# Minibinder design review: a Halomonas PD-(D/E)XK nuclease superfamily protein

The target is a PD-(D/E)XK nuclease superfamily protein from Halomonas, possibly a single domain of it. The site combines helical surfaces with neighboring loops, and the 82-residue minibinder faces it with two helices.

Target sequence: MISLTANRMSALDKAFLLCNQAENFDDFASGVHILLDRAVNSAEQEAHILFESGSVEDGWTSKIIARLDNGFCLKARPATAGGNADIVIEHLSGDFTIICESKILGEIPNSTSKYYNNHLLEGMKQLVTRYSTATVGQDHCILLIFCFAPMMRDAIDKWKQYFFDKSKNGTDDDKKHFKNLGDYNFVSYVGQRGFFTSHTHHSSGYPVKVRHVPVCLYHQPVDKSAKRKT

Starting binder: SSESDRRKKKRLIRFFALSLKNMKKFLKDYEDGGDPDDDDFADKFRNYLDTLIAFVRIIKAMGFSPEELKELLREIAEVLRE

Folding the sequences together gives this model.
């Protein structure tokens, strides 16, 4: 693709170019995941400034969209219809679409609401039933997890254990939706955030891949100016 | 090789022009009722700036010829003329 000049490009520049020039879904998806990691890292670094009392999934979803959307290699937008796919990520050609669902995990400060693994499971069902058919150009999805729990690594490990358990030992509905659930090795993705799963799509029968993307939003603010900005 | 590179550069030029159009629309939407204190507007604007920086780096890395740079300039001028 890029010859001798590629050695002067950063990993981020290569991701932009990969998304822009993608001629297949795996190339697009691998670039998207790098750009998403950048958007997530940016949001995490500013969590204490961006946090608002009572902030919900929609508020944090909007911040990820704003950090991801660009007219150069992809469009990221909220879903339009009454469905609750929270982010639609599209290649500029229209050939490739990645659907993203966002959910909160943990306890939002100054809120009585607590969100556990069953909330994420509901998000997975919404993601695979409403928006993905696992057909050409639509077989890769994202569960974006806004994590307000301390020890995020442990929380995400527990989510994975819970999800795999429900796919095998849960209700008939759980098992129907996530047949043949297993780890997925997306070799084109060179980052380290989160994990990938694959299962047989309940309607089309083709494999669907889902990246589970944790966002670390647990923060105990000590800076009075950060609180005023929320 | 050469035709493949030329096609990739044309696609890059086209999508950069689209990015500029998207930025113009974003700025017009801001004028039409945007809240300057809305973090989403500031974040999206930052992302467009980062995109411009990445584009300049990509142009240098791909080694655009003077004729290809003229084509890029024409596309930019067309977007700005609107």
């Amino acid at each position: 693709m890029i010859s001798l000049t590629a050695n002067r490009m950063s990993a981020l520049d290569k991701a932009f170019l990969l998304c822009n020039q993608a001629e297949n879904f795996d190339d697009f998806a691998s670039g998207v995941h790098i750009l998403l990691d950048r958007a997530v890292n940016s949001a995490e670094q500013e969590a204490h400034i961006l946090f608002e009392s009572g902030s919900v999934e929609d508020g944090w979803t909007s911040k990820i969209i704003a950090r991801l959307d660009n007219g150069f290699c992809l469009k990221a937008r909220p879903a339009t219809a009454g469905g609750n796919a929270d982010i639609v990520i599209e290649h500029l050609s229209g050939d490739f679409t990645i659907i993203c669902e966002s959910k909160i995990l943990g306890e939002i400060p100054n809120s009585t609401s607590k969100y556990y693994n069953n909330h994420l499971l509901e998000g997975m069902k919404q993601l695979v039933t409403r928006y993905s058919t696992a057909t050409v150009g639509q077989d890769h999805c994202i569960l974006l997890i806004f994590c307000f729990a301390p020890m995020m690594r442990d929380a995400i490990d527990k989510w994975k254990q819970y999800f795999f358990d429900k796919s095998k030992n849960g209700t008939d509905d759980d098992k129907k939706h996530f047949k043949n659930l297993g780890d997925y090795n997306f070799v084109s993705y060179v980052g380290q955030r989160g994990f990938f799963t694959s299962h047989t799509h309940h309607s089309s029968g083709y494999p669907v891949k889902v990246r589970h993307v944790p966002v670390c939003l647990y923060h105990q603010p000590v800076d009075k100016s950060a609180k005023r900005k929320t | 090789s050469s035709e493949s590179d030329r096609r990739k550069k044309k696609r890059l030029i086209r999508f950069f022009a689209l990015s500029l159009k998207n930025m113009k629309k974003f700025l017009k939407d801001y004028e039409d009722g945007g809240d300057p204190d809305d973090d989403d507007f500031a974040d999206k604007f930052r992302n467009y700036l980062d995109t411009l920086i990445a584009f300049v780096r990509i142009i240098k890395a791909m080694g655009f010829s003077p004729e290809e740079l003229k084509e890029l300039l024409r596309e930019i001028a067309e977007v700005l003329r609107e």

On the target, the site includes a helical stretch from L12 to Q21, another from S62 to L68, the D69–F72 loop, and a loop carrying H91 and L92. All structures and binding changes described here are computed, not measured. Each variant is made from, and compared with, the parent sequence, meaning the best design up to that point. Mutations always refer to the binder.

1. A61L probably makes no real difference to affinity. In helix 2, alanine and leucine both touch target M9 and make a backbone hydrogen bond to target T5. The larger side chain finds no new partner, and the parent sequence stays.

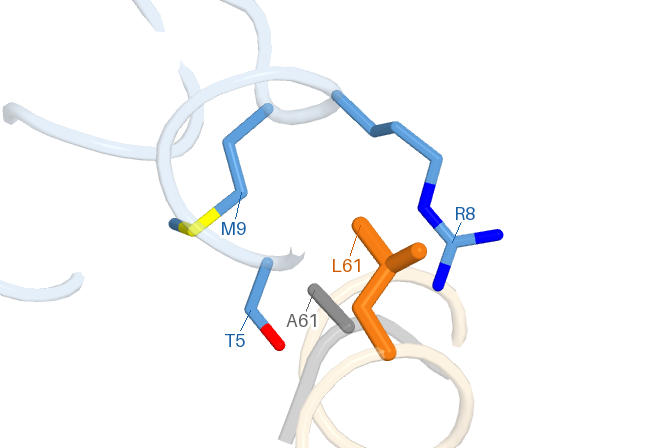
A61L beside target T5, R8 and M9, with the old side chain gray, the new one orange and target residues blue. These views use one predicted model apiece and draw its polar contacts as dashes; the discussion ignores those that don't recur across predictions.

2. T51G is predicted to strengthen binding. The helix 2 threonine rests against target F72, whereas glycine only grazes F72 and F16 of the target. Binder L12 loses its contact with F72, but binder M23 gains one, and binder N47 adds hydrogen bonds to the backbone of target A66 and R67. Removing the branched side chain may let the target loop settle differently against the helices. T51G is carried forward.

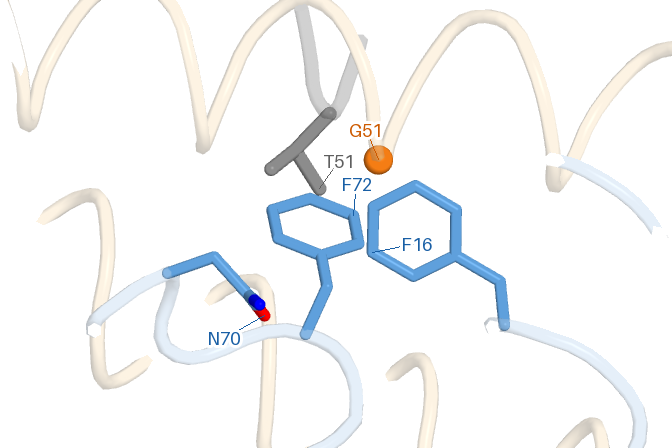
T51G with target F16, N70 and F72.

3. The predicted effect of S19G on binding is favorable. In helix 1, the serine touches target F72 and hydrogen-bonds to the backbone of target G71 and F72, while glycine makes only glancing contact. The lost bonds do not explain a gain, though space beside this loop may be worth more than a polar contact. S19G joins the parent sequence.

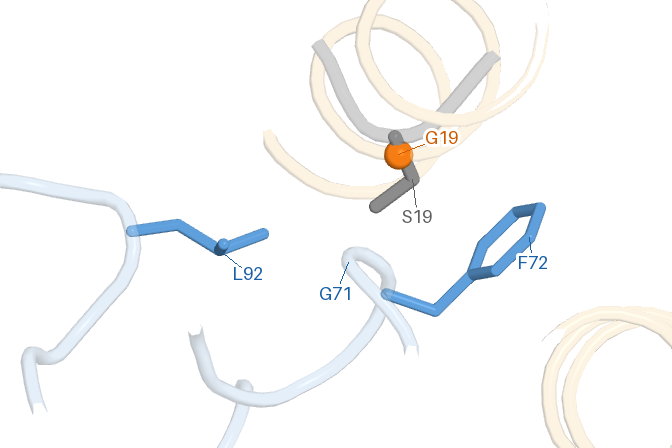
S19G with target G71, F72 and L92.

4. With N22S, D50L and I58L together, the complex is likely looser than with the parent sequence. Binder N22 hydrogen-bonds to the backbone of target G71, which the shorter serine scarcely reaches. Binder D50 has a salt bridge to target R38 and a contact with target F16, and leucine keeps neither firmly. At position 58, leucine retains target L17 but loses M9. Any of these losses could contribute, and the set is dropped.

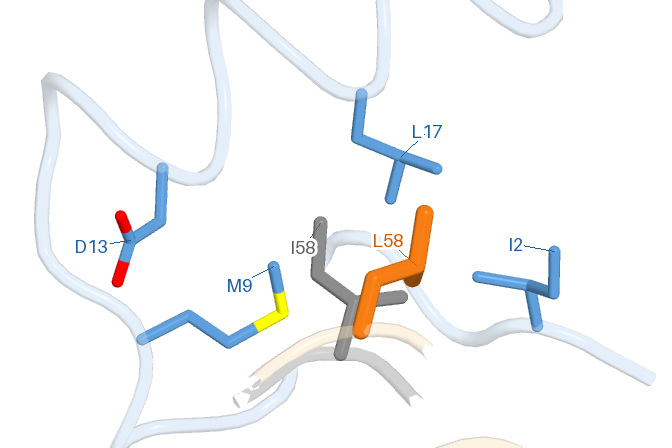
I58L with target I2, M9, D13 and L17.

5. R7K, L18I and K44S probably add up to no real change in affinity. Position 7 loses its salt bridge to target E23, and position 18 keeps its contact with target L92. Position 44 trades a salt bridge with target D69 for a hydrogen bond to the backbone of target A66. Either the salt bridges contribute little or the changes offset one another. The parent sequence stays.

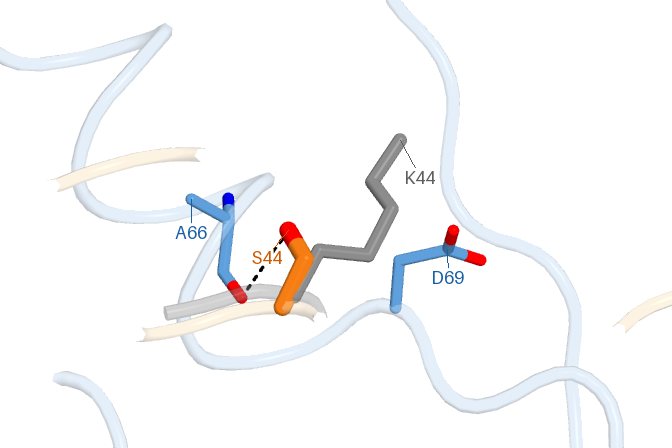
K44S with target A66 and D69.

6. K44Y, N47S and S65N together are expected to strengthen binding. Tyrosine gives up the lysine's salt bridge to target D69 but lies across target I65, A66 and D69, a surface that may suit a broad ring. At position 47, serine loses the bonds to target R38 and D69, but hydrogen-bonds to the backbone of target A66 and R67 and still touches N70. Loop position 65 has no lasting contact either way. The helix 2 mutations are the likelier contributors, though neither is isolated. All three are carried forward.

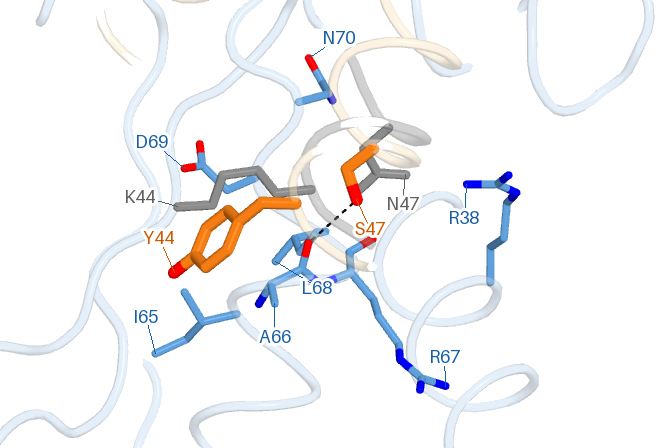
N47S and K44Y with target R38 and I65 through N70.

7. The combined effect of K8M, F15N and I58F on binding is predicted to be neutral. Methionine reaches target I2, L17 and Q21, where lysine makes little contact, and phenylalanine at 58 adds target F16. Asparagine at 15 gains a hydrogen bond to the backbone of target N20 but loses target H91 and S93. New hydrophobic contacts may balance the loss of the ring at 15. None is kept.

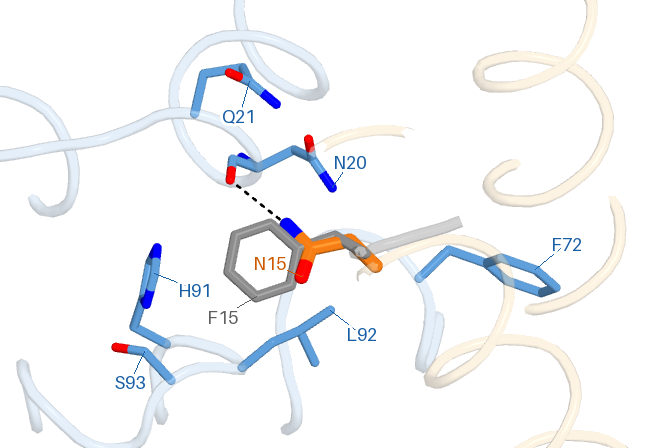
F15N with target N20, Q21, F72, H91, L92 and S93.

8. The complex bearing L12D, D43Y and Y44I is likely much looser than that of the parent sequence. Tyrosine at 43 replaces the salt bridge to target R67 with a hydrogen bond to target E46. Isoleucine at 44 keeps target A66, adding a bond between backbones, but loses I65 and D69. Aspartate at 12 hydrogen-bonds to target Q21, yet places a charge where leucine was, which could be costly if it is partly buried. The blame cannot be divided, and all three are discarded.

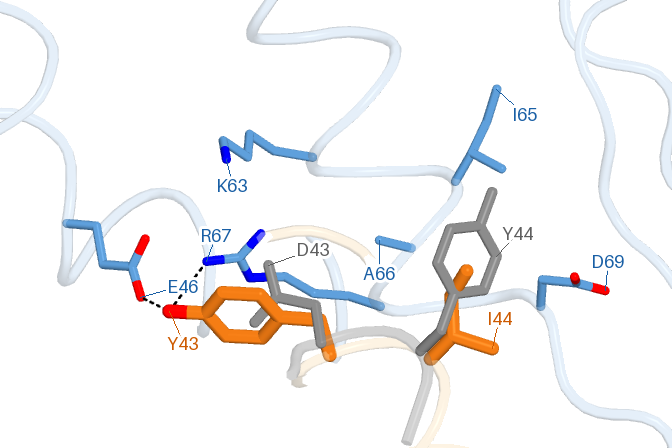
D43Y and Y44I with target E46, K63, I65, A66, R67 and D69.

9. N22I probably costs affinity. Isoleucine touches target G71 and K75, but its side chain cannot make the asparagine's hydrogen bond to the G71 backbone. Binder S47 also shifts its bonds from target A66 and R67 to D69. Hydrophobic contact appears to be a poor substitute at this loop edge, and asparagine stays.

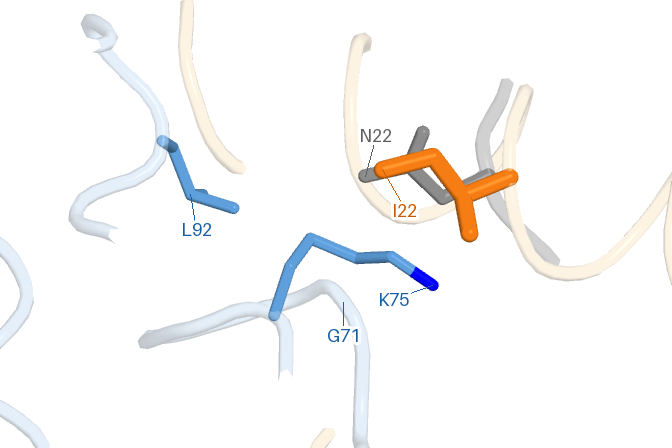
N22I with target G71, K75 and L92.

10. N22G is predicted to weaken binding. Glycine has no persistent target contact, and new hydrogen bonds from binder K8 and R11 to target Q21 and N20 do not compensate. Serine, isoleucine and glycine all lose the bond to target G71, which suggests that this bond matters. The parent sequence is unchanged.

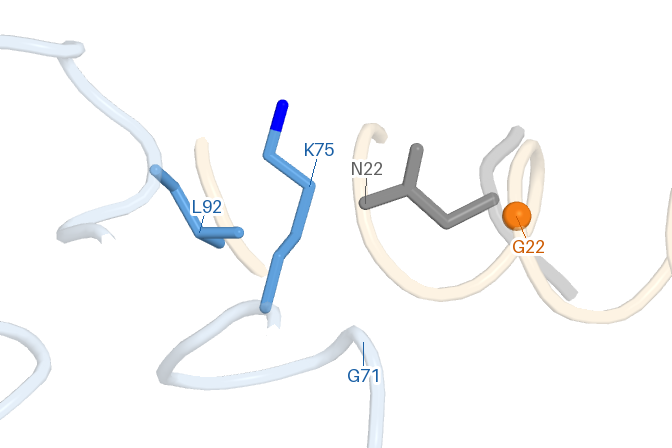
N22G with target G71, K75 and L92.

11. The computed effect of D39E on binding is negligible. The longer helix 2 side chain forms a salt bridge with target K63, which aspartate only brushes. An exposed ion pair competes with water and may bring little net benefit. D39E is not kept.

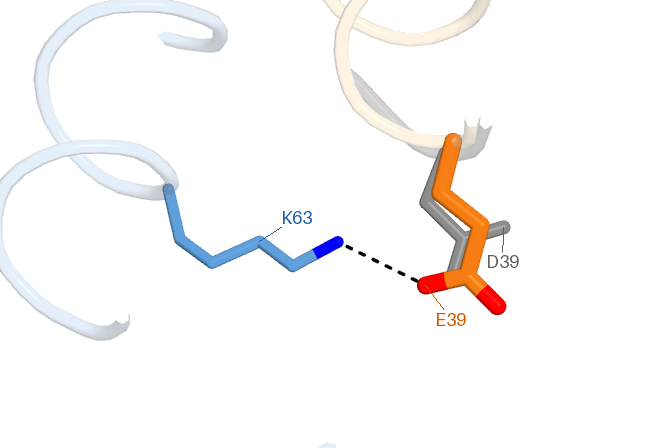
D39E with target K63.

12. With R11L, the complex is likely about as tight as with the parent sequence. The helix 1 arginine touches target Q21 and hydrogen-bonds to the backbone of target A22, while leucine hardly meets Q21. These contacts seem dispensable, but there is no predicted gain, so arginine remains.

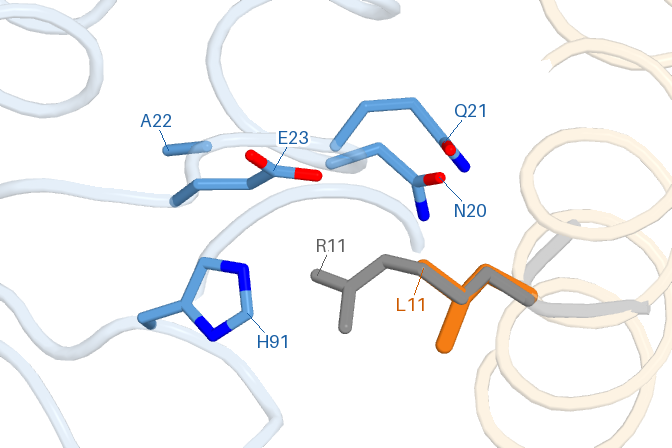
R11L with target N20, Q21, A22, E23 and H91.

13. Y48D probably lowers affinity. The helix 2 tyrosine covers target D69, N70 and G71 and hydrogen-bonds to target K75. Aspartate offers a hydrogen bond to the G71 backbone instead, and binder M23 loses target F72. Reduced coverage of the loop, or a negative charge near target D69, could explain the loss. Tyrosine stays.

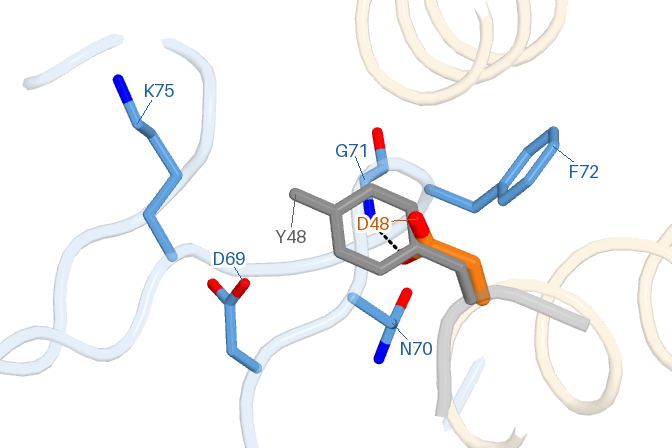
Y48D with target D69, N70, G71, F72 and K75.

14. A54E, F55S and I58F, all in helix 2, are together predicted to strengthen binding. Glutamate extends the contact at 54 from target F16 to target L12 and D13, despite sharing D13's charge. Position 55 makes only marginal contact before and after. Phenylalanine at 58 keeps target L17 and exchanges M9 for F16. Fuller coverage of this target helix is a plausible cause, but I58F also appears in the neutral variant 7 and cannot be credited alone. All three enter the parent sequence.

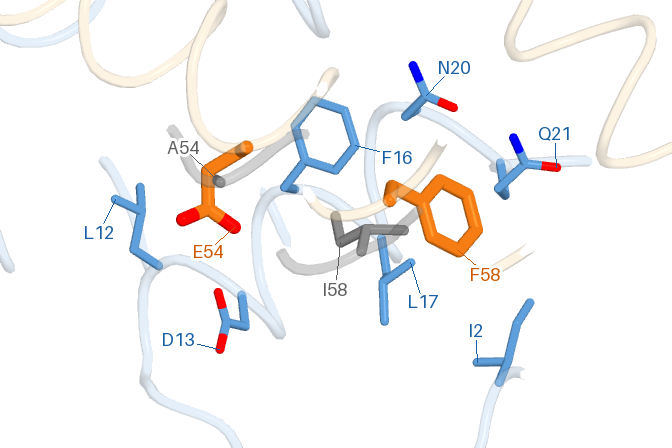
I58F and A54E with target I2, L12, D13, F16, L17, N20 and Q21.

15. The predicted effect of L18I alone is neutral. Both helix 1 side chains lie against target L92, as in variant 5, so the contact seems to tolerate either branching pattern. Leucine is retained.

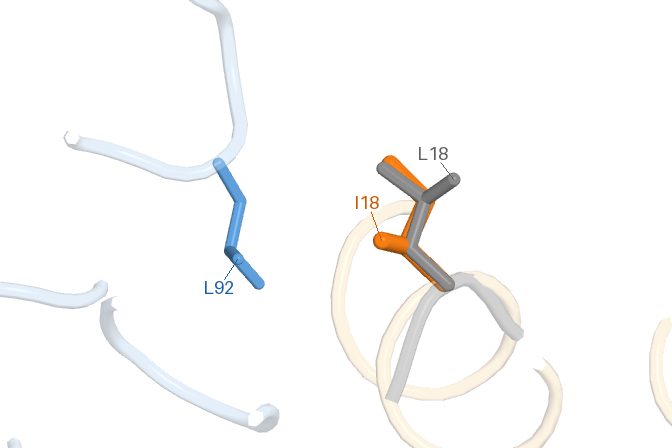
L18I with target L92.

16. The complex bearing Y48F is likely no different in strength from that of the parent sequence. Phenylalanine loses the hydrogen bonds to target D69 and K75 but still covers target N70 and G71. Read alongside Y48D, this suggests that the ring matters more than the hydroxyl. The parent sequence stays.

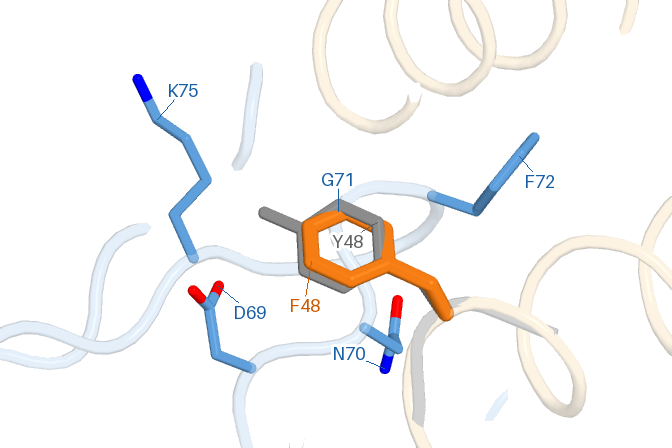
Y48F with target D69, N70, G71, F72 and K75.

17. K21R probably leaves affinity as it is. Neither helix 1 side chain engages the target consistently, and the charge is preserved. Elsewhere, binder A61 gains target L4 and binder D40 loses its salt bridge to target K63. K21R is not adopted.

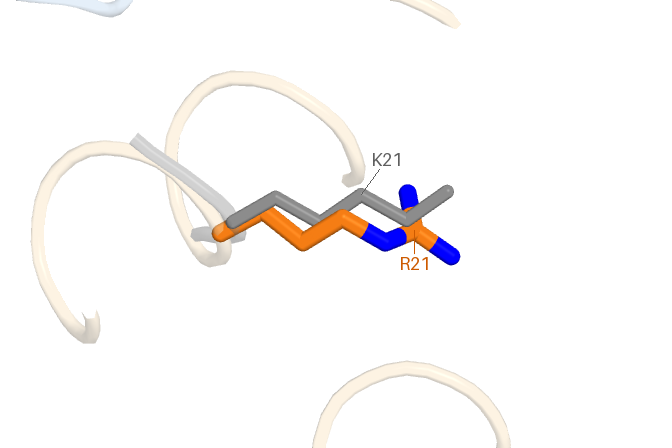
K21R, with no target residue close enough to draw.

18. S47G is expected to weaken binding. Serine hydrogen-bonds to the backbone of target A66 and R67, at the end of a helix where carbonyls are often free to accept a donor. Glycine loses those bonds and only skims target D69 and N70, and binder R11 also loses its salt bridge to target E23. The hydroxyl seems useful here, and serine stays.

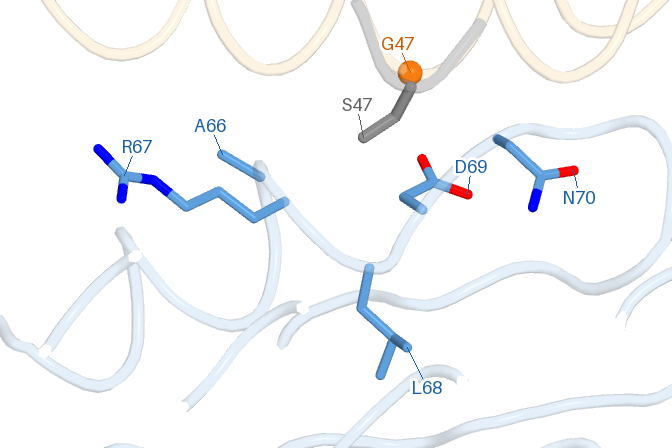
S47G with target A66, R67, L68, D69 and N70.

The best design overall is variant 14, which carries S19G, K44Y, N47S, T51G, A54E, F55S, I58F and S65N. It is predicted to bind far better than the starting binder, with a confidently modelled interface.

Final binder: SSESDRRKKKRLIRFFALGLKNMKKFLKDYEDGGDPDDDDFADYFRSYLDGLIESVRFIKAMGFNPEELKELLREIAEVLRE

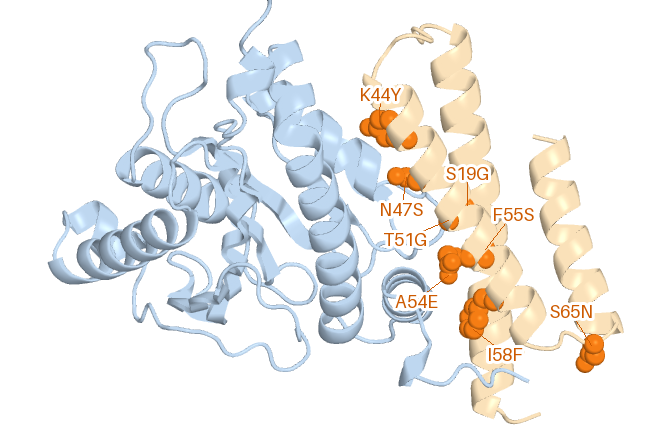
The final complex, with the target pale blue, the binder pale orange and side chains that differ from the start as orange spheres.

The predictions most clearly favor a close fit around the target's D69–F72 loop. That means glycine at binder positions 19 and 51, asparagine at 22 to bond with the target G71 backbone, a small hydrogen-bond donor such as serine at 47, and an aromatic ring at 48. In the final model, binder F16, L20, M23 and L52 supply the hydrophobic contacts to target F72.

Support for the flanking positions is weaker because it comes from grouped mutations. There the predictions favor binder D43 paired with target R67, binder Y44 over target A66 and D69, and binder E54 and F58 along the target helix bearing F16. Binder position 18 accepts leucine or isoleucine against target L92, and the mutations tried at 11, 21, 39 and 61 make little predicted difference. The predictions argue against restoring the larger residues at 19 and 51, removing the hydrogen-bonding side chains at 22 or 47, replacing the ring at 48 with aspartate, or combining L12D, D43Y and Y44I.